# Side-chain replacements in a nanobody modelled against a DUF427 protein

The surface covered by the nanobody was a patchwork of strands and loops on a DUF427 domain-containing protein from Aurantimonadaceae, with aromatic side chains among acidic and basic ones. All structures and outcomes described here were computed, and none was tested by experiment.

Target sequence: MSDERTAQIRERITIEPAPRTVTATFEGATLARSGKALLLKERGHDPVFYLPKEDVEMALMTPTDRHTTCPWKGEARYWSIRDGEKTADNAVWAYDTPHDGVGEIAGHVAFDRRFVEVAETD

Starting nanobody: EVQLVESGGGLVQPGGSLRLSCTASGMDFGSAFMGWYRQAPGNQRELAATIRIGGRLVYADSVKGRFTISRDKNTVYLQMNSLKPEDTAVYYCHLLTLDDHPGFLSYWGQGTQVTVSS

Predicted complex (target, then binder):
Amino acid sequence: MSDERTAQIRERITIEPAPRTVTATFEGATLARSGKALLLKERGHDPVFYLPKEDVEMALMTPTDRHTTCPWKGEARYWSIRDGEKTADNAVWAYDTPHDGVGEIAGHVAFDRRFVEVAETD
Amino acid sequence: EVQLVESGGGLVQPGGSLRLSCTASGMDFGSAFMGWYRQAPGNQRELAATIRIGGRLVYADSVKGRFTISRDKNTVYLQMNSLKPEDTAVYYCHLLTLDDHPGFLSYWGQGTQVTVSS
């Protein structure tokens, strides 16, 4: 990716460490609790927390065939959440090979806040 | 263009009731999720009640048992009973969508004033 493209991405997107611990909860079950979350701010969109996969209960998640492409972040891949009978389809995503301008989110996942409560604690 | 139209605020005595409504227009609301936030003077905006996709109801602890949220398609309601002076705030309708980016988009109503005063 060219230096010009990387600069365009960084003009539109900033990524900072989350100032507090971030939790993700699905139907009362804790999916994640992380002191190492990232806060991604993108022009025209609400901020999104990205949590390291190591802090996420990935065993509750099943990969799906859904893929989407963001011109600024790259290709997103998805998981569904399944906790017994409670499910949320394609409610988790990651950019496994993000564009150079947003490389910090590699190894992290984000949650669909319509299914998952994502909150800062303390 | 998304528009949120709120109604139902006003002045009420402690122990009284009000019902807020908010109607959304300008998009397909099949996957949108709606709720109510409130902001008292000098405070940050806080969640009062929301409906998750799948129908799960979430309430702030301070209103649990007194407020009831409900939804009929693109209209969300907040029934507020046993109102207290500390419920005085501007109440904002909130709509959250996810695009295929993916990215979150929030839409907010203009707010409706609720005043609980003896």

Residues were numbered sequentially along each chain, without an antibody numbering scheme. At the outset, the nanobody's CDR1 and CDR2 loops lay against the target's Arg113–Glu117 segment, while CDR3 reached across to His45, Asp46, Cys70 and Trp93. Each trial was made on, and compared with, the best design so far, called the parent sequence.

## 1. I53L/L105I

Ile53 in CDR2 packed against target Arg114 and Phe115, with a backbone-to-backbone hydrogen bond to Arg114, while Leu105 in CDR3 rested on target His45. The double replacement was predicted to bind better and became the parent sequence. Both new residues kept the old contacts, and binder Asp100 gained a backbone hydrogen bond to target Thr68. Altered branching may have improved the fit, but neither replacement could be credited alone.

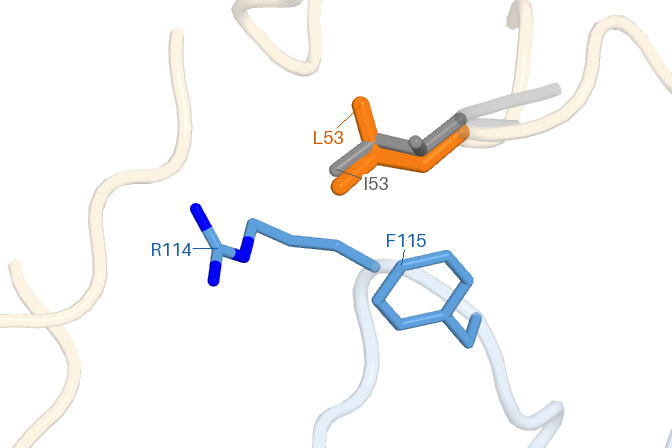
I53L beside target Arg114 and Phe115, with the old side chain gray, the new one orange and target residues blue, as in the other close-ups. Only one of the repeated predictions is pictured each time, with dashes for its possible hydrogen bonds; the discussion ignores those that don't recur across predictions.

## 2. G103E

Gly103 in CDR3 only grazed target His45. Glutamate here was strongly disfavored by the calculation and was discarded. The complex had no reliable pose, so no new contacts could be assigned. The loop may have needed glycine's small size or backbone freedom.

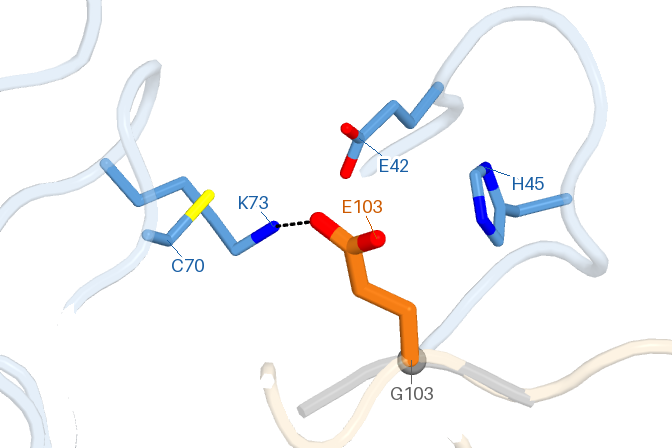
G103E with target Glu42, His45, Cys70 and Lys73.

## 3. P102L

Pro102 in CDR3 lay against target Tyr78 and Trp93. Leucine left predicted binding about the same, and proline was retained. Leu102 kept both contacts and added target Tyr95. Binder His101 gained contacts with target Pro71 and Lys73, but the loop lost backbone hydrogen bonds to Thr68 and Tyr95, so gains and losses may have cancelled.

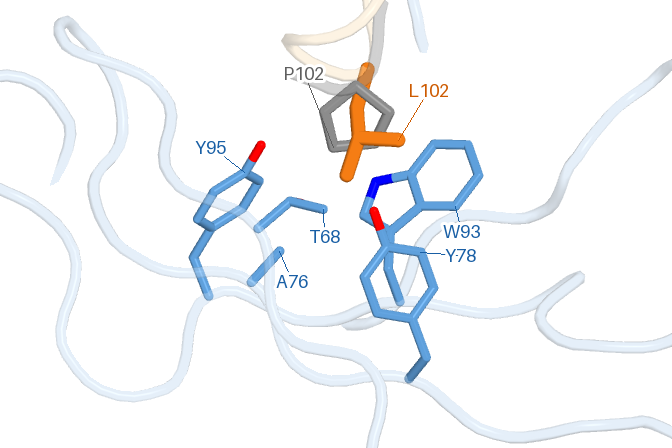
P102L with target Tyr78, Trp93 and Tyr95.

## 4. S106Y

Ser106 in CDR3 hydrogen-bonded to target Asp46 through both its side chain and its backbone. Tyrosine was predicted to diminish binding sharply and was not kept. It merely packed against Asp46, which also lost contact with binder Phe104, although binder His101 gained contact with target His45. A short hydroxyl side chain probably suited the carboxylate better than one held out on a bulky ring.

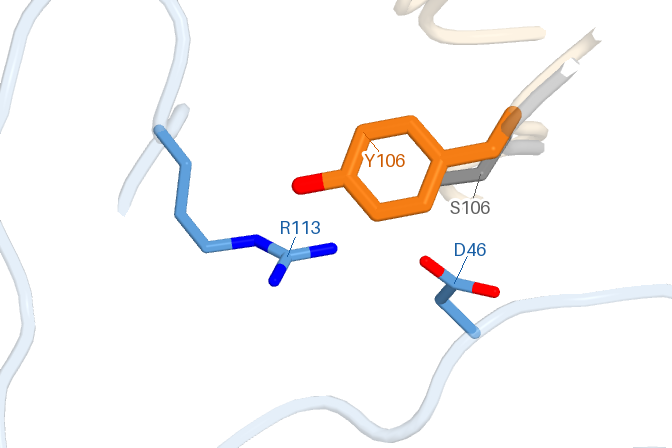
S106Y with target Asp46 and Arg113.

## 5. F104A

Phe104 in CDR3 packed against target Asp46, Val48, Trp93, Asp112 and Arg113, and its backbone bonded to that of Asp46. The alanine variant was predicted to bind worse, so phenylalanine stayed. Ala104 preserved only the contacts with Asp46. Binder Leu98 picked up target Asp112, but this apparently could not make up for the space vacated by the ring.

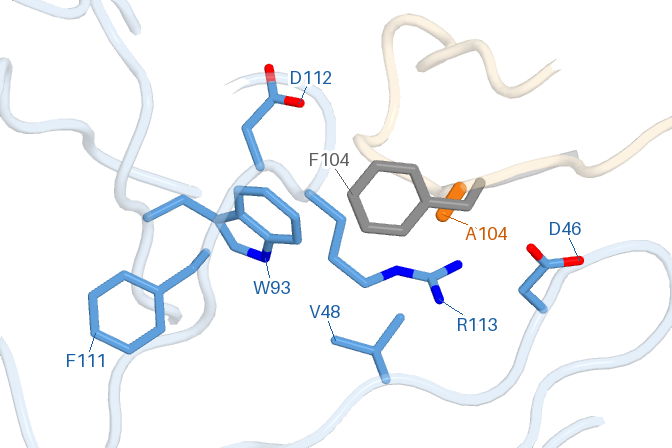
F104A with target Asp46, Val48, Trp93, Asp112 and Arg113.

## 6. G103W

The CDR3 glycine that brushed target His45 was next replaced by tryptophan. The calculation disfavored this by a wide margin, and the parent sequence stood. Trp103 hydrogen-bonded to target Glu42 and packed against Glu42, His45 and Cys70. However, binder Asp99 and Ile105 lost His45, and His101 lost Cys70, suggesting that the indole displaced its own neighbours. Both results at this position were consistent with a need for glycine.

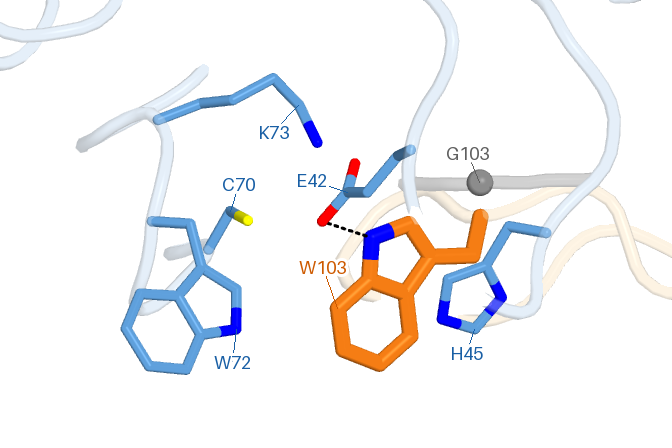
G103W with target Glu42, His45 and Cys70.

## 7. L53E/F104Q

Leu53 held target Arg114 and Phe115, while Phe104 occupied the site lined by target Val48 and Trp93. With both made polar, the nanobody was predicted to bind far worse, and the pair was dropped. Glu53 touched only Phe115, and binder Arg52 lost its target contacts. Gln104 formed hydrogen bonds to target Asp112 and the Arg113 backbone but gave up Val48 and Trp93. The new bonds probably could not repay the lost nonpolar packing, although each replacement's share was unknown.

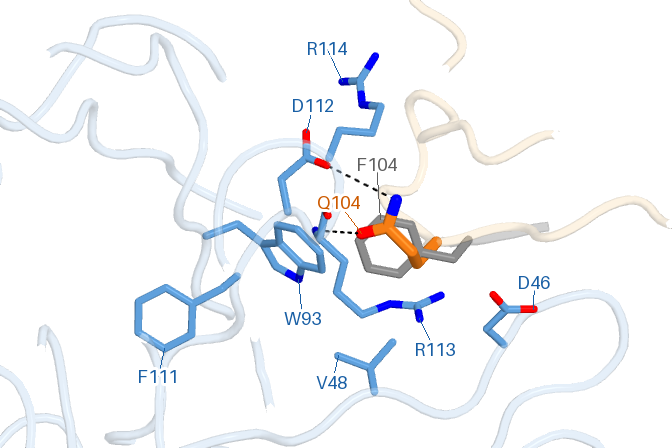
F104Q with target Val48, Trp93, Asp112 and Arg113.

## 8. L98Y

Leu98 in CDR3 sat between target Trp93 and Arg114. A large loss of binding was predicted for tyrosine, which was not adopted. Tyr98 touched Arg114 alone, binder Leu53 lost its hold on that residue, and binder Arg52 left target Glu117. New hydrogen bonds appeared elsewhere, from binder Gln44 to target Arg20 and from binder His101 to target Glu42. The larger ring may have shifted the whole nanobody.

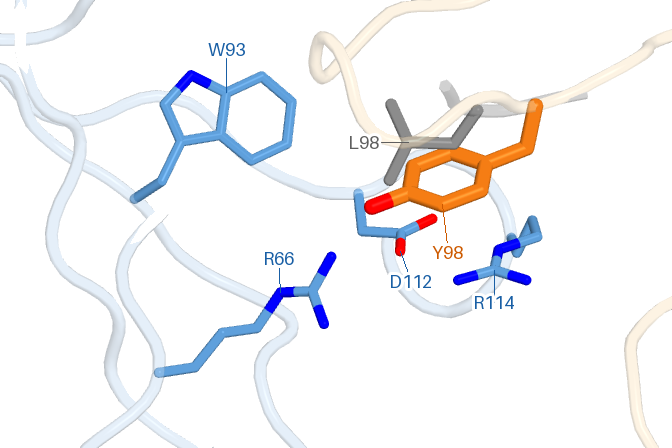
L98Y with target Trp93, Asp112 and Arg114.

## 9. G54L

Gly54 in CDR2 made no consistent contact with the target. Leucine was predicted to boost binding, and this variant became the parent sequence. Leu54 packed against target Phe26, Glu27 and Phe115. It probably covered an unused, largely aromatic patch, adding nonpolar contact without costing any existing interaction.

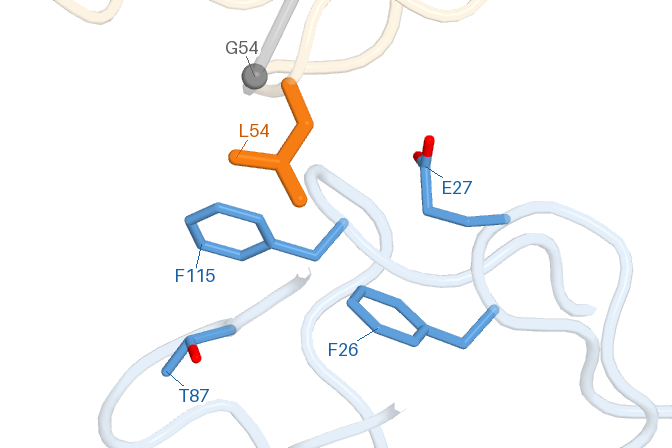
G54L with target Phe26, Glu27 and Phe115.

## 10. L98N/D100N

In CDR3, Leu98 contacted target Trp93 and Arg114, while Asp100 formed a salt bridge with target Arg66 and a backbone hydrogen bond to Thr68. The asparagine pair was heavily disfavored by the calculation and was set aside. Asn98 lost Trp93, Asn100 kept only a hydrogen bond to Arg66, and binder Phe104 no longer packed on target Asp46 or Val48. Reduced nonpolar contact and the missing charge could both have contributed.

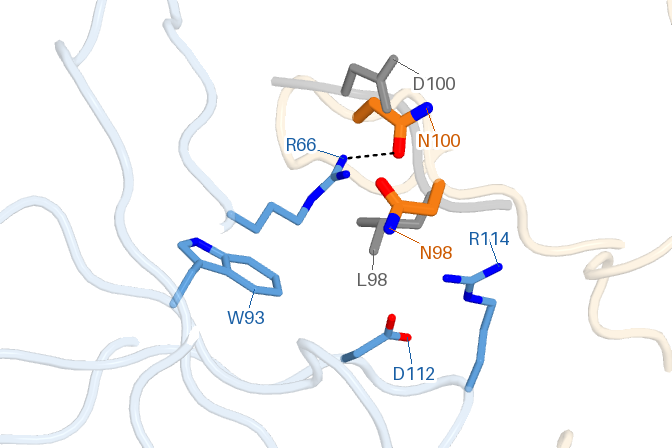
L98N/D100N with target Arg66, Trp93 and Arg114.

## 11. D99A

Asp99 in CDR3 hydrogen-bonded to target His45. Alanine was predicted to diminish binding, so aspartate remained. Ala99 scarcely reached His45, and the salt bridge from binder Asp100 to target Arg66 also disappeared. The carboxylate likely served both as a partner for the histidine and as a brace for the loop.

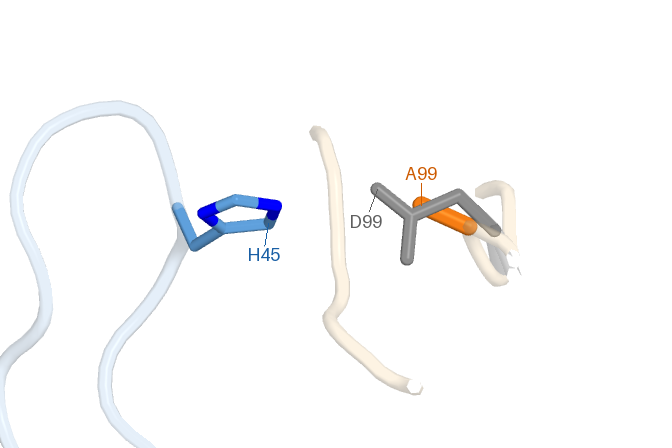
D99A with target His45.

## 12. R52W/R56Y

In CDR2, Arg52 hydrogen-bonded to the backbone of target Arg113 and packed on Glu117, while Arg56 lay against target Glu27. This variant was predicted to bind much worse and went no further. Trp52 spread along target Arg114, Phe115, Val116 and Glu117 without the hydrogen bond, and Tyr56 stayed on Glu27. The contacts did not explain so large a loss, and neither replacement was isolated.

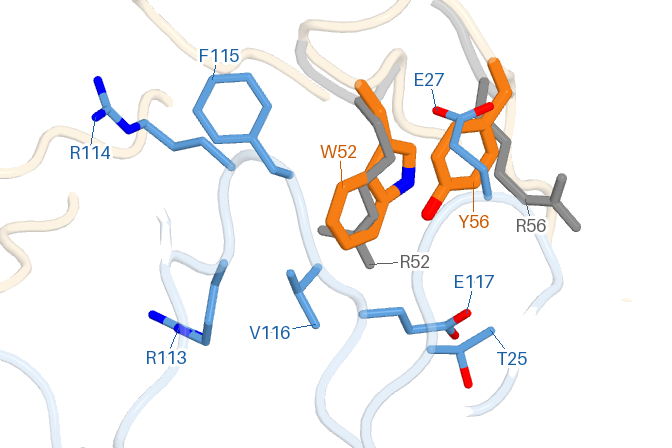
R52W/R56Y with target Glu27 and the Arg113–Glu117 segment.

## 13. R56L/H101Y

Arg56 touched target Glu27, while His101 in CDR3 packed on target His45 and Cys70 and made backbone hydrogen bonds to Thr68 and Tyr95. The calculation was essentially indifferent to the pair, and the parent sequence was unchanged. Leu56 still met Glu27, and Tyr101 added target Glu42 and Pro71 to the histidine's contacts. Both positions may have been tolerant, unless opposing effects cancelled.

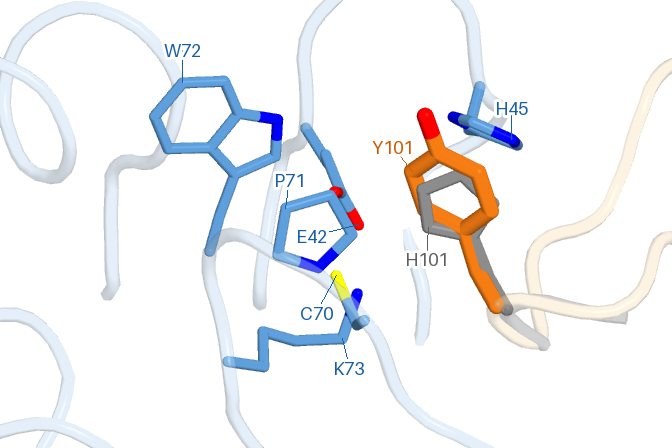
H101Y with target Glu42, His45, Cys70 and Pro71.

## 14. S31R

Ser31 in CDR1 had bonded to target Arg114 in the starting design but had no stable partner in the parent sequence. Arginine made little difference to predicted binding and was not carried forward. It found no lasting contact either, presumably remaining exposed to solvent.

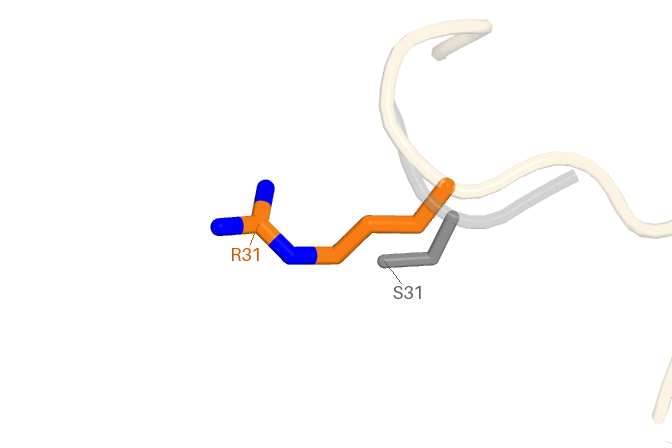
S31R, with no target residue near enough to be drawn.

## 15. L53E/H101T

Leu53 packed on target Arg114 and Phe115 and bonded to the Arg114 backbone, while His101 contacted target His45, Cys70, Thr68 and Tyr95. Together, the replacements were predicted to diminish binding greatly, and both were abandoned. Glu53 kept the packing but lost the backbone bond, and Thr101 lost His45. Binder Arg52 also let go of target Arg113 and Glu117, and binder Leu54 left target Phe26. The resemblance to trial 7 suggested that glutamate unsettled CDR2, although it was never tried alone.

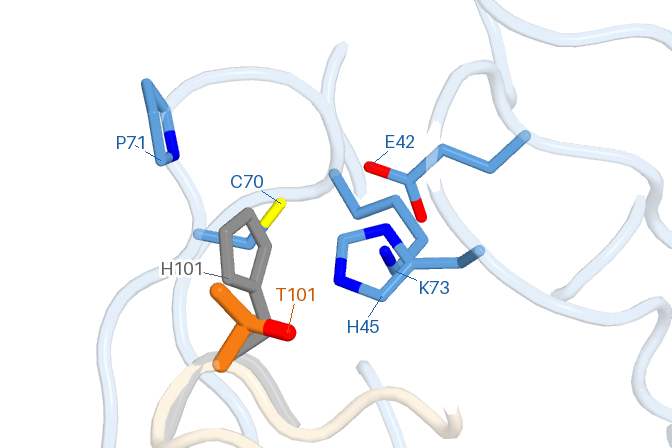
H101T with target Glu42, His45 and Cys70.

## 16. R52F

Arg52, with its hydrogen bond to the target Arg113 backbone and its contact with Glu117, was replaced on its own. Phenylalanine was favored by the calculation and was carried forward. Phe52 packed against target Phe115, Val116 and Glu117, although the hydrogen bond was lost, as was the salt bridge between binder Asp100 and target Arg66. Nonpolar packing probably outweighed these losses. The contrast with trial 12 could have reflected tryptophan's greater bulk or the accompanying R56Y.

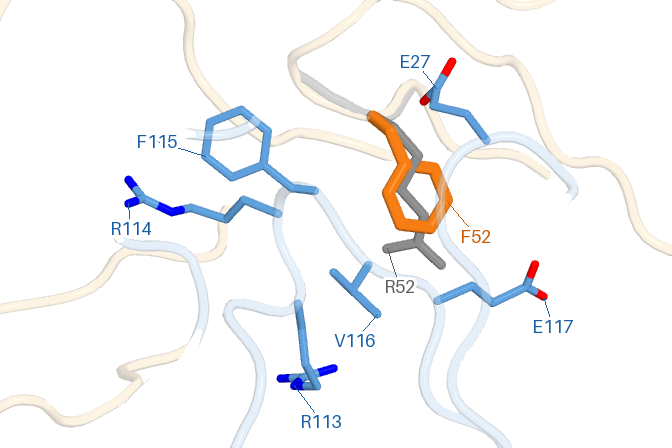
R52F with target Arg113, Phe115, Val116 and Glu117.

## The final design and the preferences of the target

The best design overall carried R52F/I53L/G54L/L105I. It was predicted to bind far better than the starting nanobody, and its interface was modelled with confidence.

Final nanobody: EVQLVESGGGLVQPGGSLRLSCTASGMDFGSAFMGWYRQAPGNQRELAATIFLLGRLVYADSVKGRFTISRDKNTVYLQMNSLKPEDTAVYYCHLLTLDDHPGFISYWGQGTQVTVSS

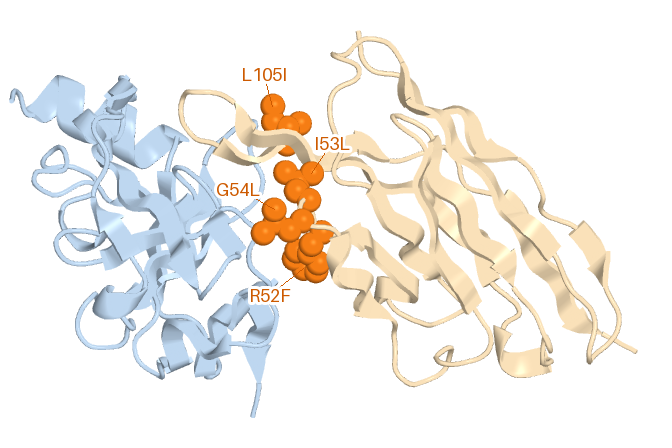
The final complex, with the target pale blue, the nanobody pale orange and side chains that differ from the start shown as orange spheres.

In CDR2, the predictions favored a nonpolar cluster around target Phe115. Binder Phe52 extended toward Val116, Leu53 maintained the backbone bond to Arg114, and Leu54 reached Phe26.

In CDR3, they favored keeping binder Phe104 against target Val48 and Trp93, and the compact aliphatic Leu98 between Trp93 and Arg114. Short polar side chains suited the target's His45–Asp46 loop, with binder Asp99 bonding to the histidine and Ser106 to the aspartate. Binder positions 31 and 102 each tolerated the alternative tried, as did 56 and 101 when changed together.

The calculation disfavored replacing binder Gly103, placing tyrosine at 98 or 106, and trimming 99 or 104 to alanine. Combinations with polar residues at 53, 98 or 104 also fared poorly, as did R52W/R56Y. Overall, the predictions favored moderately sized hydrophobic side chains on the patch around target Phe115, with the close fit and hydrogen bonds of CDR3 left largely intact.